Student: The target is a C-type cytochrome from Alphaproteobacteria: MPLAERIKLCGACHGEDGNSRTPNIPSLAGQPEFFLVNQLFLFREGVRKVPGMSELTAGLKDDDLVALAKHFAALEAKPSKEAIDPASAKRGAALAEPMRCASCHLPSLTGQEQMPRLAKQRIDYLIHSMTQFRDDARSGADTQMSNVLIGVSDDDIAALAHYASSR

The starting minibinder is: SSAERLRKLFRSLFEEKYPELAEIIKGELTEEDADRMLDALEKGEFKDPGAENLLKNFLNTYKYLRRND

The predicted pose of the binder on its target:
Amino acid sequence: MPLAERIKLCGACHGEDGNSRTPNIPSLAGQPEFFLVNQLFLFREGVRKVPGMSELTAGLKDDDLVALAKHFAALEAKPSKEAIDPASAKRGAALAEPMRCASCHLPSLTGQEQMPRLAKQRIDYLIHSMTQFRDDARSGADTQMSNVLIGVSDDDIAALAHYASSR
Amino acid sequence: SSAERLRKLFRSLFEEKYPELAEIIKGELTEEDADRMLDALEKGEFKDPGAENLLKNFLNTYKYLRRND
């Protein structure tokens, strides 16, 4: 399948411009290339399992993973259309400082290398993803985020998500 | 194996920006090699936080794949 056709299939869920308007489907625009390659690899190898992603990544060659990652990494991240709760975002900012989110995701929360962009990401996806990490329910090898989120309440996760998405 | 596919892919990706990481993972690693490297990283002996995080993520994924290969 040609690369352009594969990009179009990804865009059906993740947005043609890489900015998702579909509940619980993350935006890919502006994500670091290393992060995207690593996630596509984990899906292809069956390490990370999400309905639909395993089928779409099955049979991708390494060059396909890299080409898809380069494409989406080069797209412009745009704000989520979800409503930000300002009180939640303010509380999330106060939580994020002592948790040192910026030390890995950068002060702008734009991410780097293996650390994804959190800024402008969908709130519902951030909540779902952080909940999975905290509860050790996300199959895969990255335990660093799971350790960061040990003992963090649902209310705190929601606040962090509003904060991160608002950036 | 999935572990060897990961190593070859990431070695190639590291060559331009992180040649030191590409060198570290250029050959097949045992689980014991990976454990030793992870222990060294936890002791804070690596000065580049971006490279440190990349290597940690690679080693943890590599170990997982070796156990499941």

Tutor: All structures and outcomes here are computed predictions, with no binding measured.

Student: The first trial is Leu6Ile, in the binder's helix 1, where leucine rests against target Phe41. What happens?

Tutor: Computed binding goes down, so the starting design remains the baseline. Isoleucine still touches Phe41; its branch near the backbone may simply fit less well.

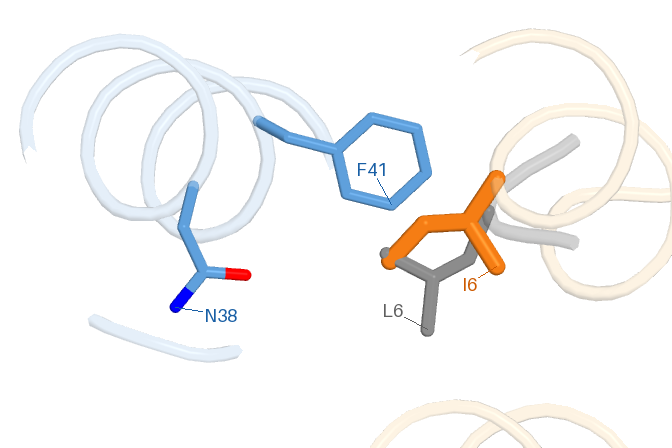
Leu6Ile, with the old side chain gray, the new one orange, and target Asn38 and Phe41 blue. Dashes in these pictures mark polar contacts in a single prediction; the description keeps to bonds found in a majority of the models.

Student: Binder Arg5 lies against target Phe41 and forms a salt bridge with Glu45, close to the like-charged Arg44. What does Arg5His do?

Tutor: Predicted binding is reduced. Histidine keeps the Phe41 contact and hydrogen-bonds to target Asp62, but losing the salt bridge probably costs more than escaping the repulsion gains.

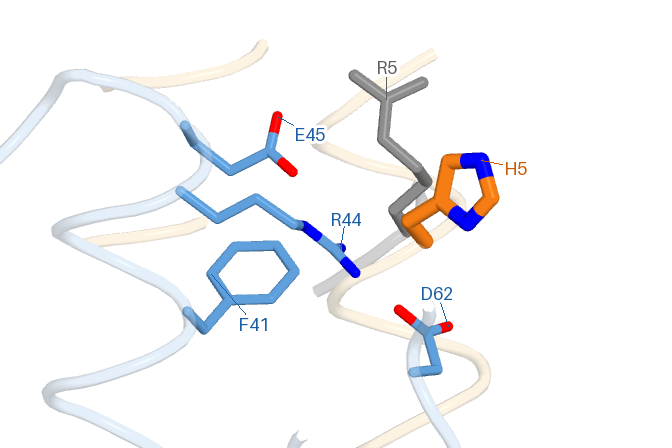
Arg5His among target Phe41, Arg44, Glu45 and Asp62.

Student: In helix 4, binder Asn57 touches target Gln114. How does Asn57His fare?

Tutor: The modelled interface improves, and this becomes the baseline. Histidine stays against Gln114 and adds a hydrogen bond to target Asn38. Its ring seems to offer both packing surface and polar reach.

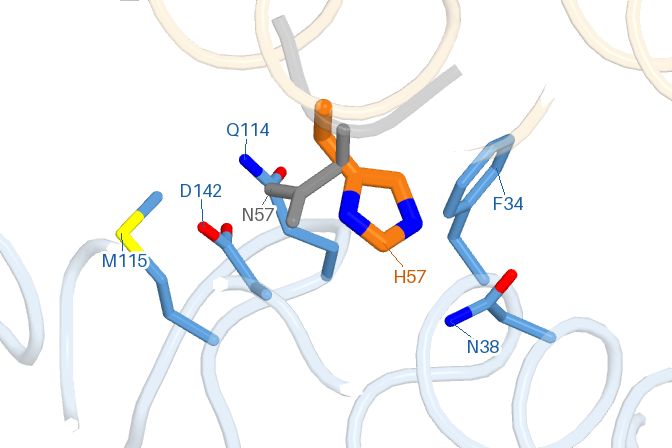
Asn57His with target Asn38, Gln114 and Asp142.

Student: The binder's Leu65 contacts target Phe41. What about Leu65Phe?

Tutor: Computed binding drops, so leucine stays. The ring touches target Leu42, Glu45 and Val47 as well as Phe41, and this broader contact leaves the loss unexplained.

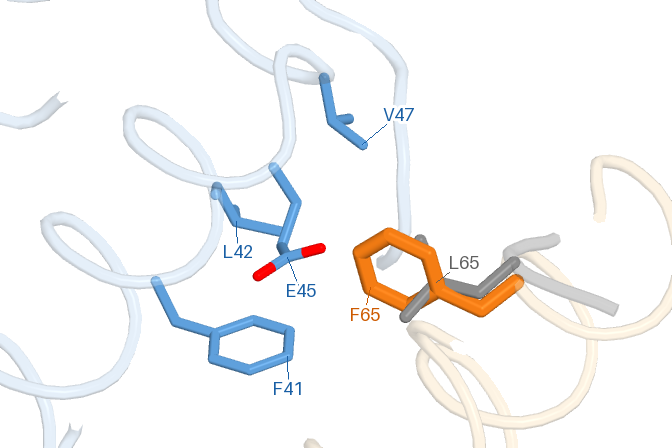
Leu65Phe beside target Phe41, Leu42, Glu45 and Val47.

Student: Binder Leu9, in helix 1, sits against target Val37, Phe41 and Asp62. What follows from Leu9Ala?

Tutor: Predicted binding is greatly reduced, and the binder can no longer be placed reliably. A methyl group is probably too small to cover this largely hydrophobic patch.

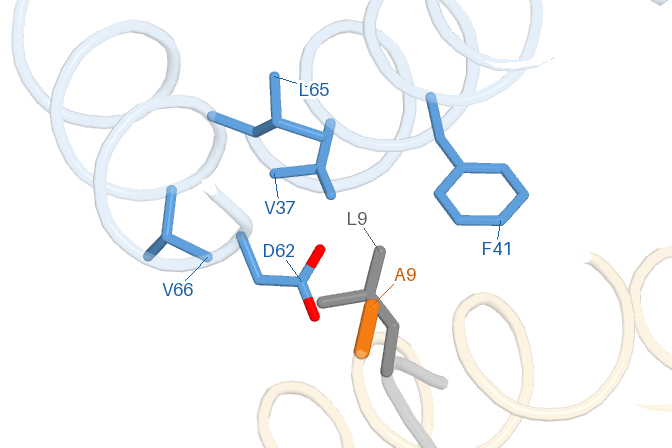
Leu9Ala facing target Val37, Phe41 and Asp62.

Student: And Leu9Lys, replacing the same leucine beside target Val37, Phe41 and Asp62?

Tutor: Computed binding falls steeply, again without a dependable arrangement. Lysine could in principle pair with Asp62, but the patch appears to need nonpolar bulk, which would account for alanine too.

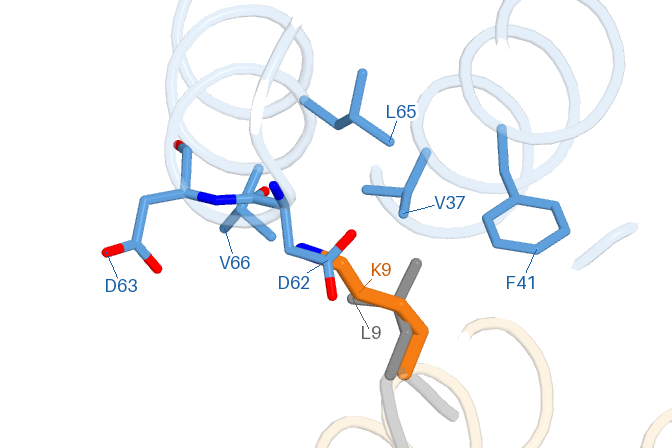
Leu9Lys laid onto the earlier design's pose, near target Val37, Phe41 and Asp62.

Student: Binder His57 hydrogen-bonds to target Asn38 and touches Gln114. What does His57Thr give?

Tutor: The modelled interface deteriorates, so histidine is kept. Threonine contacts Gln114 and hydrogen-bonds to it, but the Asn38 bond disappears. It is likely too short to reach more distant partners.

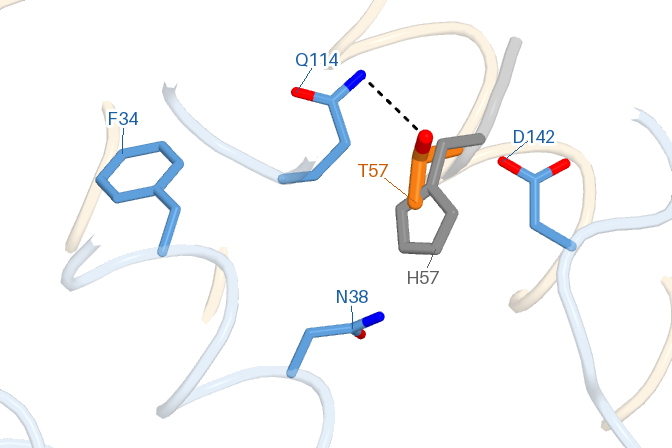
His57Thr with target Asn38, Gln114 and Asp142.

Student: Binder Asn53, in helix 4, has a backbone hydrogen bond with target Gln114. Does Asn53His change anything?

Tutor: Predicted binding is essentially unchanged, and the baseline keeps asparagine. Histidine preserves that bond and also touches target Glu113 and Met115, apparently for little net gain.

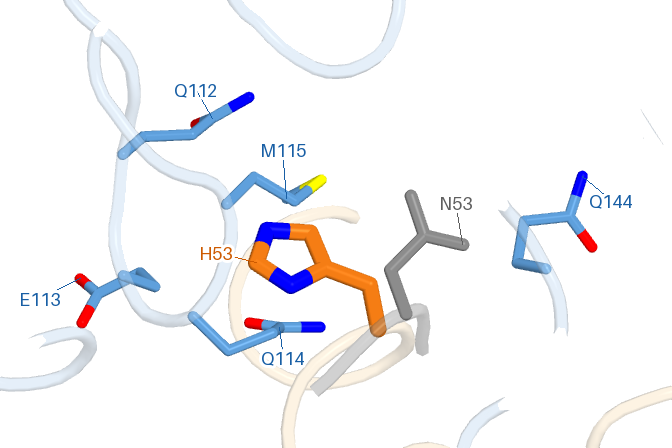
Asn53His alongside target Glu113, Gln114 and Met115.

Student: What about Arg5Phe, replacing the arginine that lies on target Phe41 and pairs with Glu45?

Tutor: Computed binding goes down sharply, leaving no trustworthy placement of the binder. Any aromatic stacking with Phe41 presumably cannot replace the charge pairing.

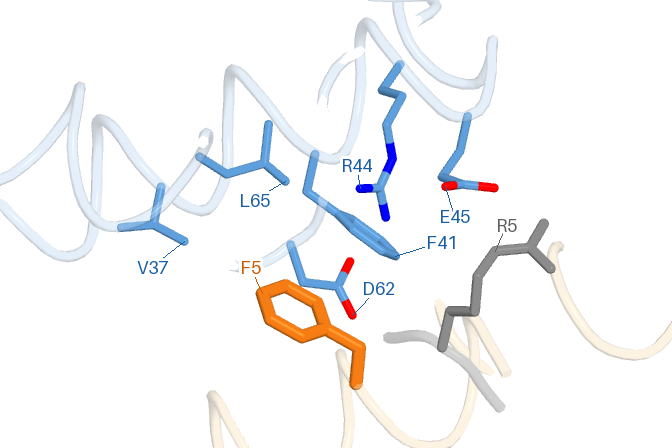
Arg5Phe near target Phe41, Arg44 and Glu45.

Student: Binder Lys17, in helix 1, forms a salt bridge with target Glu113. How does Lys17Val compare?

Tutor: This substitution reduces predicted binding. Short, uncharged valine makes no consistent contact with the target, suggesting that the salt bridge contributes.

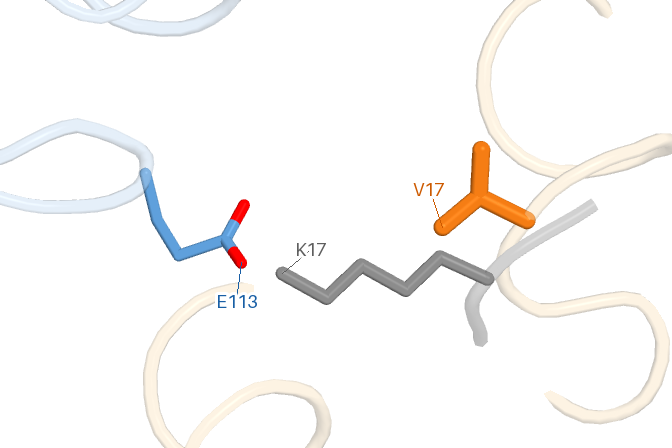
Lys17Val opposite target Glu113.

Student: The next trial is Leu6Tyr, at the leucine touching target Phe41. What is the result?

Tutor: Computed binding goes up, and Tyr6 joins His57 in the baseline. Tyrosine keeps the Phe41 contact and hydrogen-bonds to target Asn38, which neither leucine's nor isoleucine's side chain can do; that is the likely advantage. Elsewhere, binder Phe10 gains target Val37, while binder Leu9 and Leu54 lose target Phe41 and Glu113, respectively.

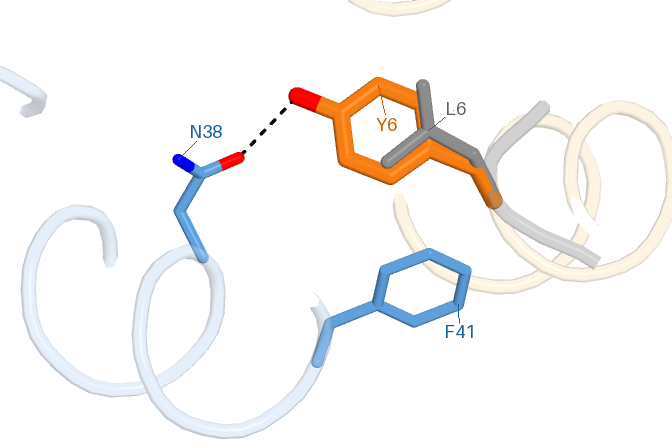
Leu6Tyr beside target Asn38 and Phe41.

Student: Binder Tyr64, in helix 4, lies against target Val47, Gly140 and Ala141. What does Tyr64Phe do?

Tutor: Computed binding holds about level, so tyrosine stays. Phenylalanine touches the same loop residues, which suggests the hydroxyl matters little here.

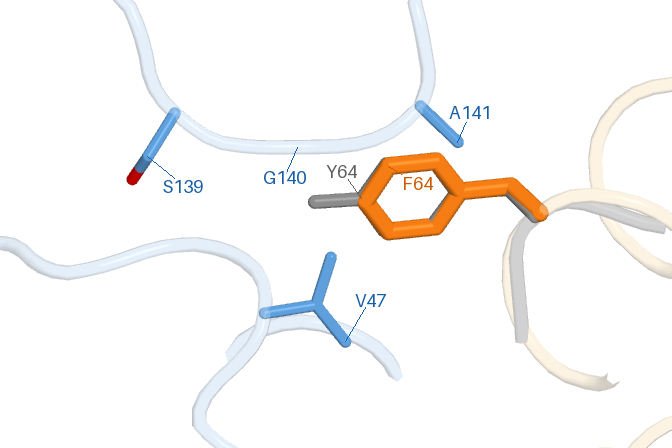
Tyr64Phe with target Val47, Gly140 and Ala141.

Student: In helix 1, binder Phe14 meets target Phe34. What about Phe14Asp?

Tutor: The modelled interface deteriorates severely. Aspartate only grazes Phe34, binder Tyr18 loses that ring, and binder Phe10 loses target Val37 and Asn38. A small charged group probably disrupts the whole aromatic cluster.

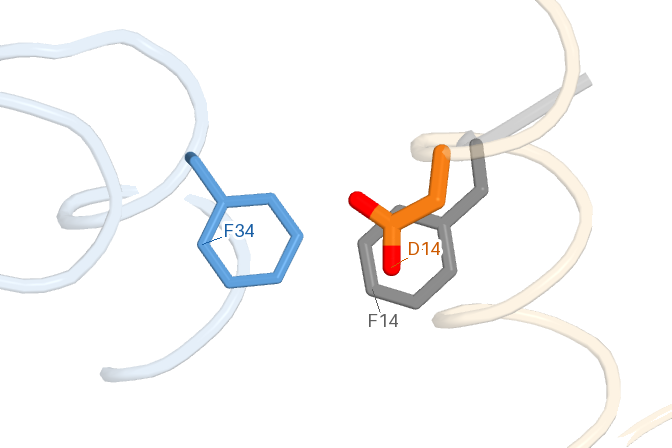
Phe14Asp next to target Phe34.

Student: Binder Thr61, in helix 4, touches target Ala141. How does Thr61Tyr turn out?

Tutor: Predicted binding is reduced. Tyrosine adds target Leu42 and Asp142, while binder Leu9 and His57 gain target Phe41 and Phe34, respectively. However, binder Phe10 loses target Val37 and Asn38, and binder Tyr18 loses Phe34. The larger ring may shift the binder away from more useful contacts.

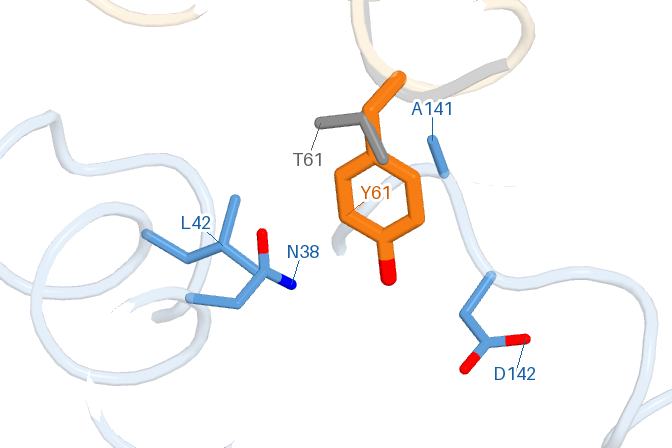
Thr61Tyr among target Leu42, Ala141 and Asp142.

Student: And Arg5Trp, at the arginine contacting target Phe41 and Glu45?

Tutor: There is a large fall in computed binding, and how the binder sits becomes uncertain. Like histidine and phenylalanine, tryptophan lacks the long, positively charged arm that Glu45 seems to favor.

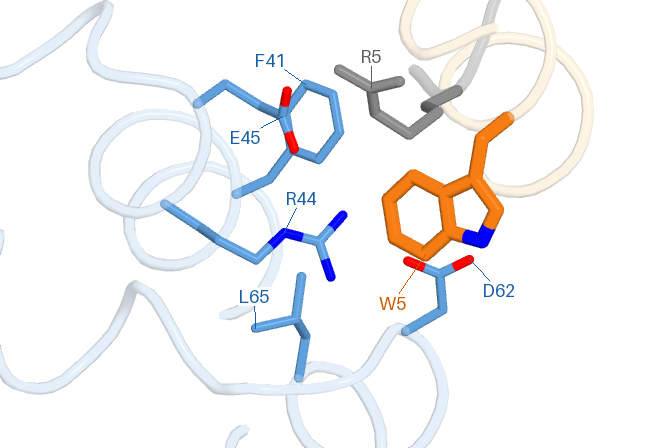
Arg5Trp near target Phe41, Arg44 and Glu45.

Student: Binder Leu54, in helix 4, rests on target Phe34 and Gln114. What happens with Leu54Ala?

Tutor: Predicted binding is improved, making this the baseline. Alanine touches target Glu113 and has a backbone hydrogen bond with Gln114. Binder Leu9, Phe10 and Asn53 gain target Phe41, Gln114 and Met115, respectively. Meanwhile, Phe10 leaves target Val37, Asn53 loses its backbone bond, and binder His57 loses its bond to target Asn38. The smaller side chain may let the helix settle more comfortably against the target's loop.

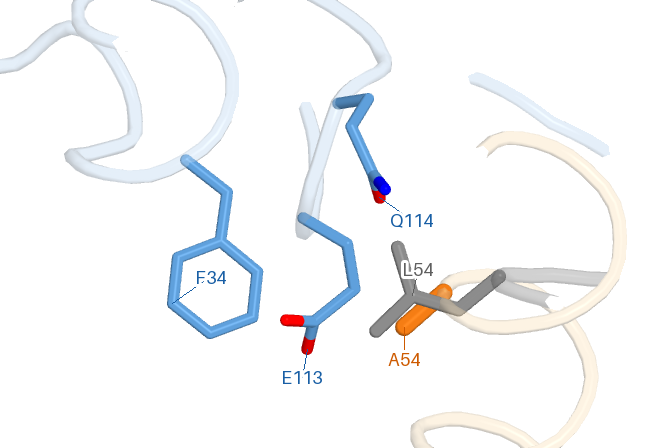
Leu54Ala with target Phe34, Glu113 and Gln114.

Student: Which design is best overall?

Tutor: The one carrying Leu6Tyr, Leu54Ala and Asn57His. Its predicted binding is greatly improved over the start, with a confidently modelled interface in which His57 hydrogen-bonds to target Asp142. Its sequence is: SSAERYRKLFRSLFEEKYPELAEIIKGELTEEDADRMLDALEKGEFKDPGAENALKHFLNTYKYLRRND

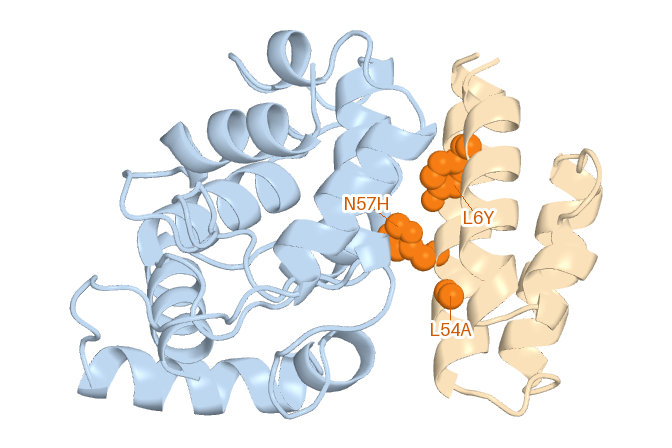
The final complex, with the target pale blue, the binder pale orange and the substituted side chains as orange spheres.

Student: So what does this target want from a binder?

Tutor: The predictions favor hydrophobic cover for target Phe34, Val37 and Phe41: leucine at binder position 9 and an aromatic ring at 14, alongside Phe10 and Leu13. Flanking these, they favor binder Arg5 and Lys17, paired with target Glu45 and Glu113.

Rings that can hydrogen-bond suit binder positions 6 and 57. Position 54 does better with a small side chain, while 64 accepts tyrosine or phenylalanine, and 53 asparagine or histidine.

The predictions argue against small or charged replacements at 9 and 14, removing the positive charges at 5 and 17, branching near the backbone at 6 and 57, and bulky rings at 61 and 65, even where these touch more of the target.